Design review of a minibinder against a DUF4911 domain-containing protein

The target was a DUF4911 domain-containing protein from Desulfovibrionaceae.

Target sequence: MYIQIAPSDIAIFRFLMEAVDNLALFTIADRFKGILLLRYSPHQEREFREFMNGLKQEIDIKFLPNPSNPA

Starting binder sequence: QSEFYRRLAEINRFAFRILRSRRFSKSDPIYQAARDIMRKLIRLLKAAMENGEISEELIRELERLNEELEEVAAKFRAEIAQ

Co-folded model of the target and the binder:
């Protein structure tokens, strides 16, 4: 899953994600554009969606279609 | 301060424990209180990171947020005890 957030929100997102028991792995795909790759277990999809719904209250999160994959 | 962020992380973990619980619907006051705490926590975290240092005002906001969490935690414990 790819998302886009303001670059200034990346540190906030990292802090919040790291505080909860490895709910998902995130990779900074484009630091300048604020594009993150999130990977989560299908067994934790409900919990991951709850986490994301909580963040959306204060962080503007754009959910991206699978962007062009240069690899 | 590392203590400030450690306390925020603990609040985040407990609030999310409530949100991820299957015991409460989204209309339940306990669920709504946990969402409100999460919203305030994110705002406080943004303010701390923008300033780069932890002011006395931010510490007071953290203490108010912790008091709110303790109230919700008491209700949460009462519900799971039944």
């Amino acid at each position: 899953m790819y998302i886009q957030i303001a670059p200034s929100d990346i540190a906030i997102f990292r802090f919040l994600m790291e505080a909860v028991d490895n709910l998902a792995l995130f990779t900074i795909a484009d630091r300048f554009k604020g594009i993150l790759l999130l990977r989560y277990s299908p067994h934790q999809e409900r919990e991951f969606r709850e986490f994301m719904n909580g963040l959306k209250q204060e962080i503007d999160i754009k959910f991206l279609p699978n962007p062009s994959n240069p690899a | 301060q590392s203590e400030f962020y450690r306390r925020l992380a603990e609040i985040n973990r407990f609030a999310f424990r409530i949100l991820r619980s299957r015991r409460f619907s989204k209309s339940d006051p306990i669920y709504q209180a946990a969402r409100d705490i999460m919203r305030k926590l994110i705002r406080l975290l943004k303010a701390a990171m923008e300033n780069g240092e932890i002011s006395e005002e931010l510490i007071r906001e953290l203490e108010r947020l912790n008091e709110e969490l303790e109230e919700v935690a008491a209700k949460f414990r009462a519900e799971i005890a039944q």

All structures and binding outcomes here were computed, and none was measured in an assay.

1. The first candidate changed R to Q at position 35 and L to V at position 45, in the binder's second helix. R35 had hydrogen-bonded to target Q57, and L45 had touched target I12, F15 and L16. Relative to the starting sequence, the predicted interaction was neither stronger nor weaker, so the start remained the parent sequence. Q35 still bonded to Q57, while the shorter valine lost L16, a loss perhaps offset by new contacts from binder M38 to target F51 and L55.

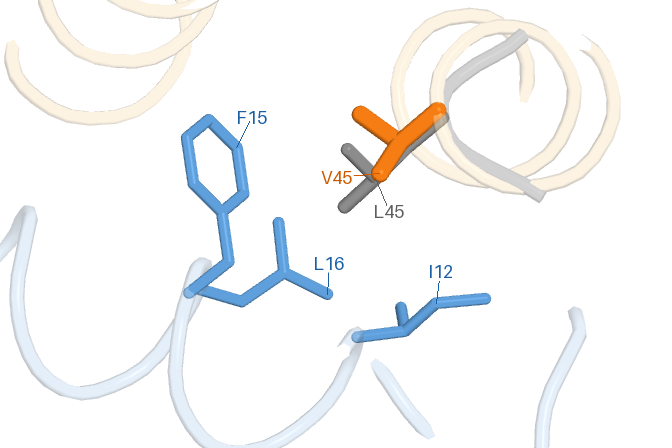
L to V at position 45 is shown with the old side chain gray, the new one orange, and target I12, F15 and L16 blue. These views use one predicted model apiece and draw its polar contacts as dashes; the description keeps to bonds found in a majority of the models.

2. This candidate changed N to F at position 12 and R to V at position 20, in the first helix, and F to D at loop position 24. N12 had bonded to the backbone of target L16 and touched A19, R20 had met target R46 and E47, and F24 had no lasting contact. In predicted binding it was superior, and it became the parent sequence. F12 lay against target L16, V20 and F51, binder V20 kept E47, and D24 formed a salt bridge with R46. Binder K26 also paired with target E50. Hydrophobic burial and better charge matching may both have helped.

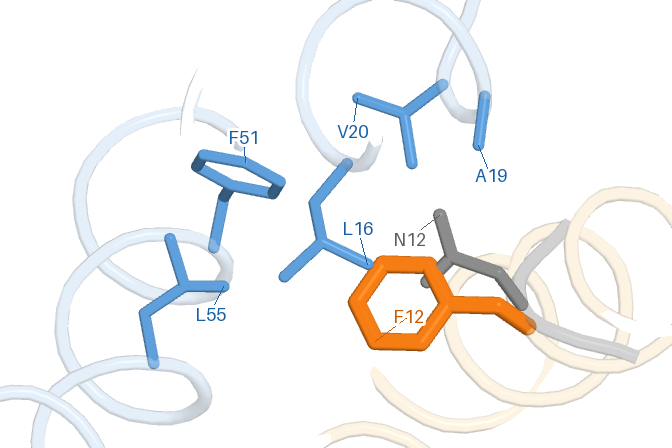
N to F at position 12 is shown with target L16, A19, V20, F51 and L55.

3. Next came E to A at position 10, F to H at position 16 and M to F at position 49. In the first helix, E10 had no steady partner and F16 had touched target V20, L23, E50 and F51. In the second, M49 had touched target A11 and I12. By the predictions, the changes appeared neutral, and they were dropped. H16 lost L23 but bonded to the backbone of target E47, possibly an even trade, and F49 kept methionine's partners.

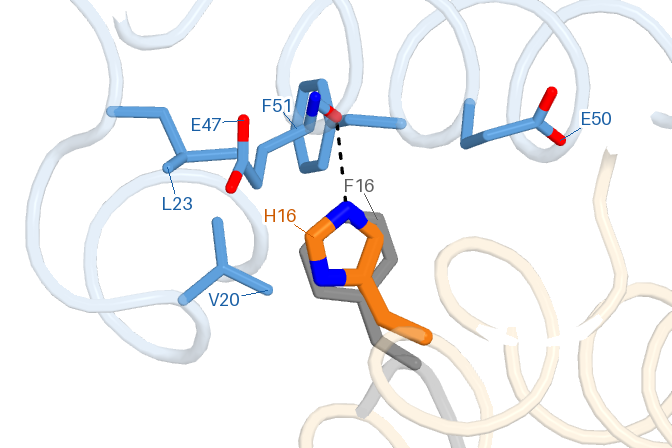
F to H at position 16 is shown with target V20, L23, E47, E50 and F51.

4. The changes were F to M at position 12 and F to L at position 16, whose rings had both rested on target V20 and F51. The binder was now predicted to bind far less readily, and the parent sequence stood. M12 reached only target L16, and the new leucine lost target L23 and E50. Aromatic bulk probably covered this hydrophobic patch better, though neither change was tested alone.

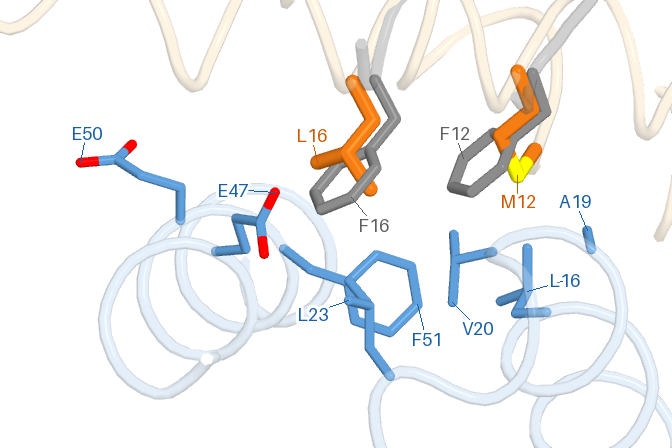
F to M at position 12 and F to L at position 16 are shown with target L16, V20, L23 and F51.

5. This candidate combined R to S at position 35, M to F at position 49 and E to L at position 79. R35 had bonded to target N53 and Q57, M49 had touched target A11 and I12, and E79, in the third helix, had no lasting contact. The modelled interaction was about as strong as that of the parent sequence, which was kept. F49 met the same residues, and S35 had no steady partner. A new hydrogen bond from binder R39 to Q57 may have compensated.

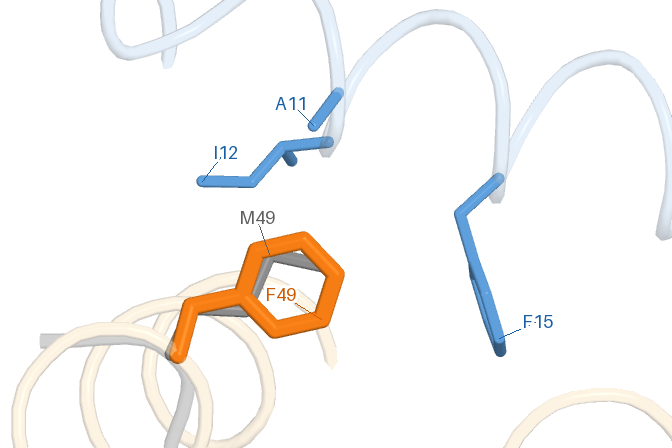
M to F at position 49 is shown with target A11, I12 and F15.

6. Here F to H at position 16 accompanied R to S at loop position 23. F16 had touched target V20, L23, E50 and F51, while R23 had lain against E50, near the like-charged target R46. Predicted binding was on par with the parent sequence, and neither change was retained. H16 again gave up L23 and bonded to the backbone of target E47, and S23 hydrogen-bonded to R46. Both changes may have been neutral, or their effects may have cancelled.

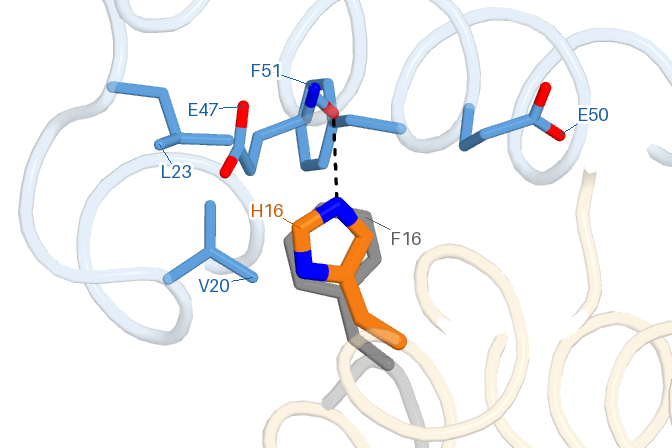
F to H at position 16 is shown beside target V20, L23, E47, E50 and F51.

7. This candidate paired R to K at position 13 with R to S at position 23. R13, in the first helix, had bonded to the backbone of target A19, and R23 had sat by target R46 and E50. In the computation the pair appeared to boost binding, and both entered the parent sequence. K13 formed a salt bridge with target D21, and S23 bonded to R46. The new charge pair and relief of repulsion were both plausible contributors.

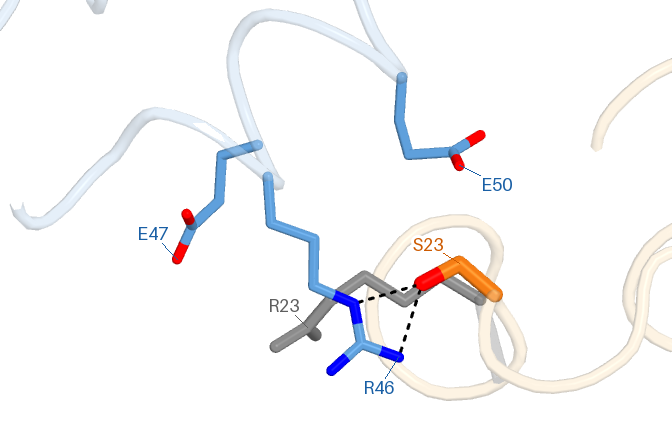
R to S at position 23 is shown with target R46, E47 and E50.

8. The changes were F to Q at position 16 and V to W at position 20. F16 had spanned target V20, L23, E47, E50 and F51, and binder V20 had touched E47. The resulting binder was expected to bind less readily and was set aside. Q16 kept only target V20 and F51, while W20 spread across target R46, E47 and E50. The added bulk on charged residues probably could not replace the ring lost from the hydrophobic patch.

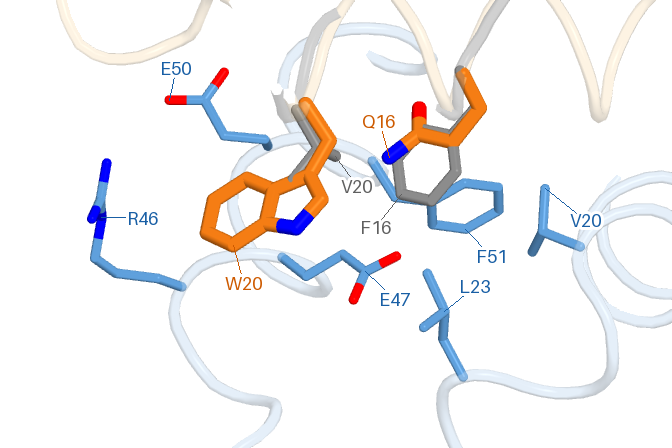
F to Q at position 16 and V to W at position 20 are shown with target V20, L23, R46, E47, E50 and F51.

9. Next were V to D at position 20 and K to F at position 46. Binder V20 had touched target E47, while K46, in the second helix, had touched target I12 and bonded to the backbone of target E58. The predicted interaction was far weaker, and the parent sequence stood. No reliable bound arrangement emerged, so contacts could not explain the result. On chemical grounds, aspartate might have repelled E47, and a phenyl ring could not supply lysine's hydrogen bond.

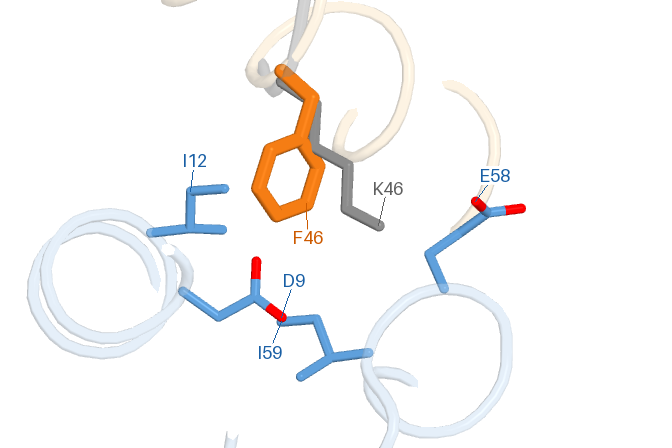
K to F at position 46 is overlaid on the pose of the parent sequence, with target D9, I12, E58 and I59.

10. This candidate changed R to Y at position 17, D to E at position 24 and R to F at position 35. R17, in the first helix, had no steady partner, D24 had paired with target R46, and R35 had bonded to target N53 and Q57. In computed binding it matched the parent sequence, which was kept. Y17 stayed unengaged, E24 preserved the salt bridge, and F35 lay along target N53, G54 and Q57, where packing perhaps substituted for hydrogen bonds.

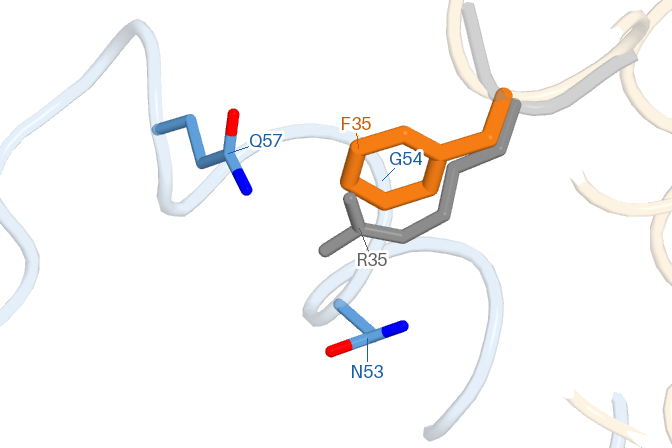
R to F at position 35 is shown with target N53, G54 and Q57.

11. The changes were F to W at position 16, L to M at position 19 and Y to F at position 31. All three old residues had touched target E50, Y31 with a hydrogen bond from the second helix, and F16 had also covered the hydrophobic patch. The set appeared neutral in the predictions and was not adopted. W16 retained target V20, L23 and F51 and bonded to the backbone of E47, M19 added target N53, and F31 still touched E50. These gains may have balanced hydrogen bonds lost at binder positions 31 and 35.

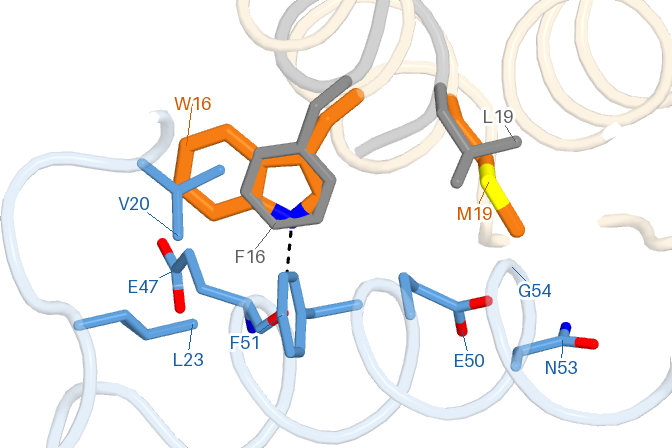
F to W at position 16 and L to M at position 19 are shown with target V20, L23, E47, E50, F51 and N53.

12. Here Q to S at position 1 joined M to F at position 49. The terminal Q1 had no lasting contact, and M49 had touched target A11 and I12. The binder was now predicted to bind more readily and became the parent sequence. S1 remained unengaged, while F49 additionally reached target F15, suggesting useful aromatic packing. However, F49 had neither reached F15 nor accompanied a gain in candidates 3 and 5, so any benefit seemed to depend on context.

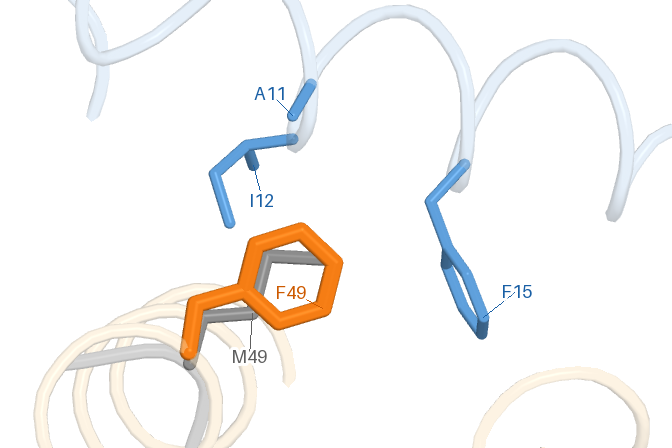
M to F at position 49 is shown beside target A11, I12 and F15.

13. This candidate changed Y to R at position 5, L to M at position 8 and K to V at position 46. In the first helix, Y5 had rested on target F15 and L8 had grazed it. K46 had met target I12 and the backbone of E58. Relative to the parent sequence, the modelled interaction was weaker, and the changes were dropped. R5 and M8 both touched F15, and V46 kept only I12. Losing the backbone hydrogen bond or the tyrosine ring could have been responsible.

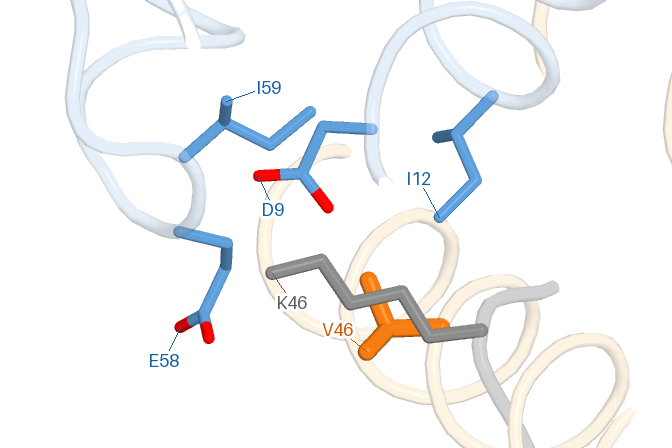
K to V at position 46 is shown with target D9, I12, E58 and I59.

14. Next came Y to F at position 5, M to L at position 38 and R to L at position 43. Y5 had touched target F15, while in the second helix M38 had brushed target G54 and Q57, and R43 had paired with target E58. Expected binding was level with the parent sequence, which stood. F5 kept F15, L38 grazed Q57, and L43 still touched E58. Binder R39 took over the salt bridge, which probably cushioned the loss.

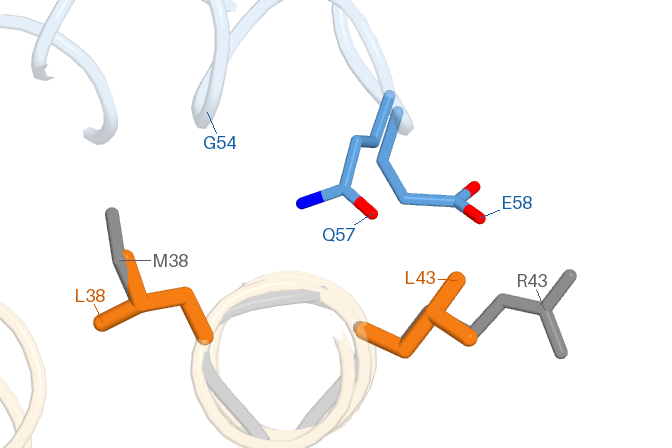
M to L at position 38 and R to L at position 43 are shown with target G54, Q57 and E58.

15. The changes were F to M at position 12, S to K at position 23 and R to H at position 35. F12 had covered target L16, V20 and F51, S23 had bonded to target R46, and R35 to target N53 and Q57. By the predictions, they appeared to compromise binding severely, and none was kept. M12 touched only target L16 and A19, K23 and H35 made glancing contact, and binder D24 and K26 lost their salt bridges. Poorer hydrophobic coverage and a positive charge near R46 were both likely costs.

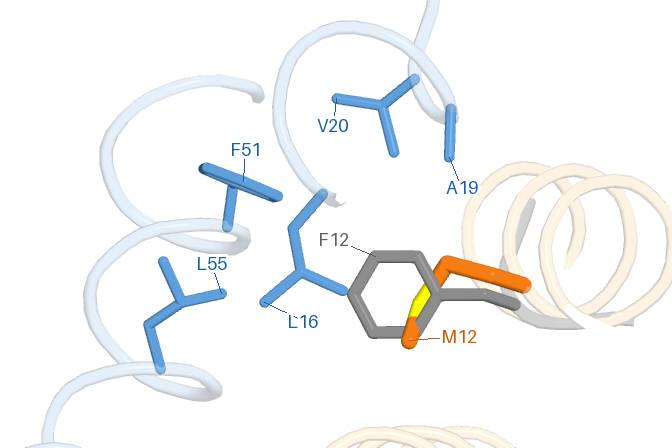
F to M at position 12 is shown with target L16, A19, V20, F51 and L55.

16. This candidate changed F to V at position 12 and F to I at position 49. F12 had touched target L16, V20 and F51, and F49 target A11, I12 and F15. The binder was then predicted to bind far less readily and was set aside. V12 reached only target L16 and A19, and I49 lost F15. The branched side chains, though hydrophobic, seemed too short to stand in for the rings.

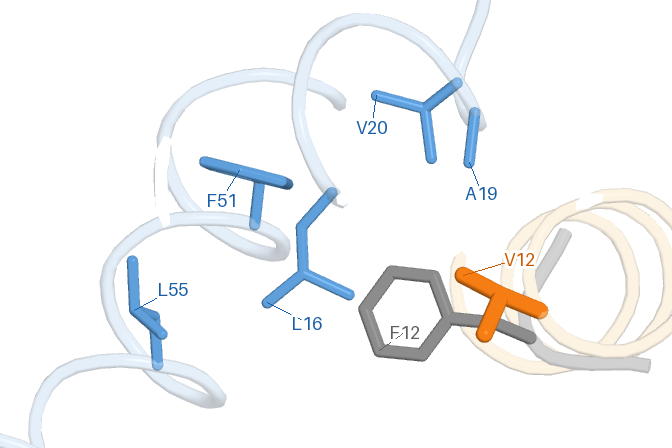
F to V at position 12 is shown with target L16, A19, V20, F51 and L55.

17. Here L to M at position 45 accompanied K to M at position 46. L45 had touched target I12, F15 and L16, and K46 had met I12 and the backbone of target E58. The computed interaction was weaker than that of the parent sequence, which was kept. M45 preserved leucine's partners, while M46 touched I12 without bonding to E58. As in candidate 13, that missing hydrogen bond was a plausible cause.

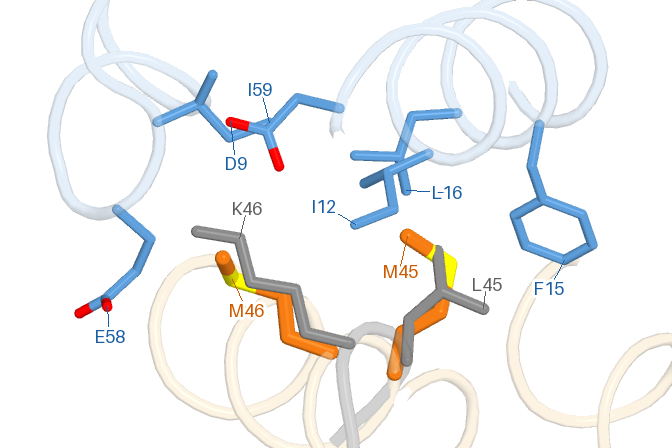
L to M at position 45 and K to M at position 46 are shown with target I12, F15, L16 and E58.

18. This candidate combined F to H at position 16 with R to D at position 35. F16 had spanned target V20, L23, E47, E50 and F51, and R35 had bonded to target N53 and Q57. In predicted binding it was inferior to the parent sequence and was dropped. H16 again traded L23 for a backbone bond to E47, and D35 only grazed target G54. Since histidine had been tolerated in earlier backgrounds, suspicion fell on placing aspartate against an acidic target helix, though that change was not isolated.

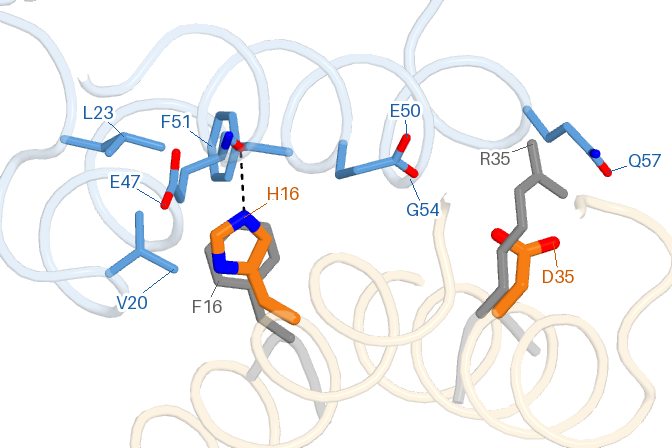
F to H at position 16 and R to D at position 35 are shown with target V20, L23, E47, F51, G54 and Q57.

The best design overall was candidate 12, which also carried the changes from candidates 2 and 7. It was predicted to bind far better than the start, and its interface was modelled with confidence.

Final binder sequence: SSEFYRRLAEIFKFAFRILVSRSDSKSDPIYQAARDIMRKLIRLLKAAFENGEISEELIRELERLNEELEEVAAKFRAEIAQ

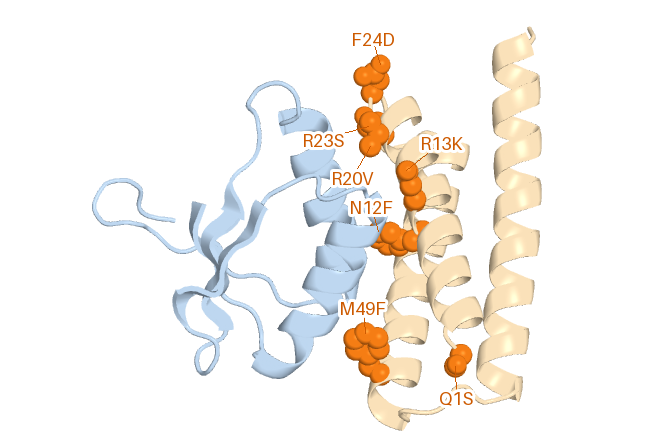
The whole final complex is shown with the target pale blue, the binder pale orange, and side chains that differ from the start as orange spheres.

The predictions favored aromatic rings at binder positions 12 and 16, over the patch formed by target L16, V20, L23 and F51. Every candidate that gave up F12 fared far worse, although each carried other changes. Position 16 accepted tryptophan and sometimes histidine. Binder Y5, L45 and F49 extended the hydrophobic cover around target I12 and F15, and binder I42, never varied, touched target L16, L55 and E58.

Around this core, the predictions favored complementary polar groups: lysine at binder position 13 for target D21, serine at 23 and an acidic residue at 24 for target R46, and lysine at 46 for the backbone of target E58. Binder position 35 was more forgiving, with glutamine, serine and phenylalanine all appearing in neutral candidates.

Because changes always came in groups, the cautions remained inferences. The predictions disfavored candidates with non-aromatic side chains at binder positions 12 or 16, hydrophobic replacements for K46, a positive charge at 23, tryptophan at 20, or aspartate at 20 or 35, facing the target's glutamate-rich helix.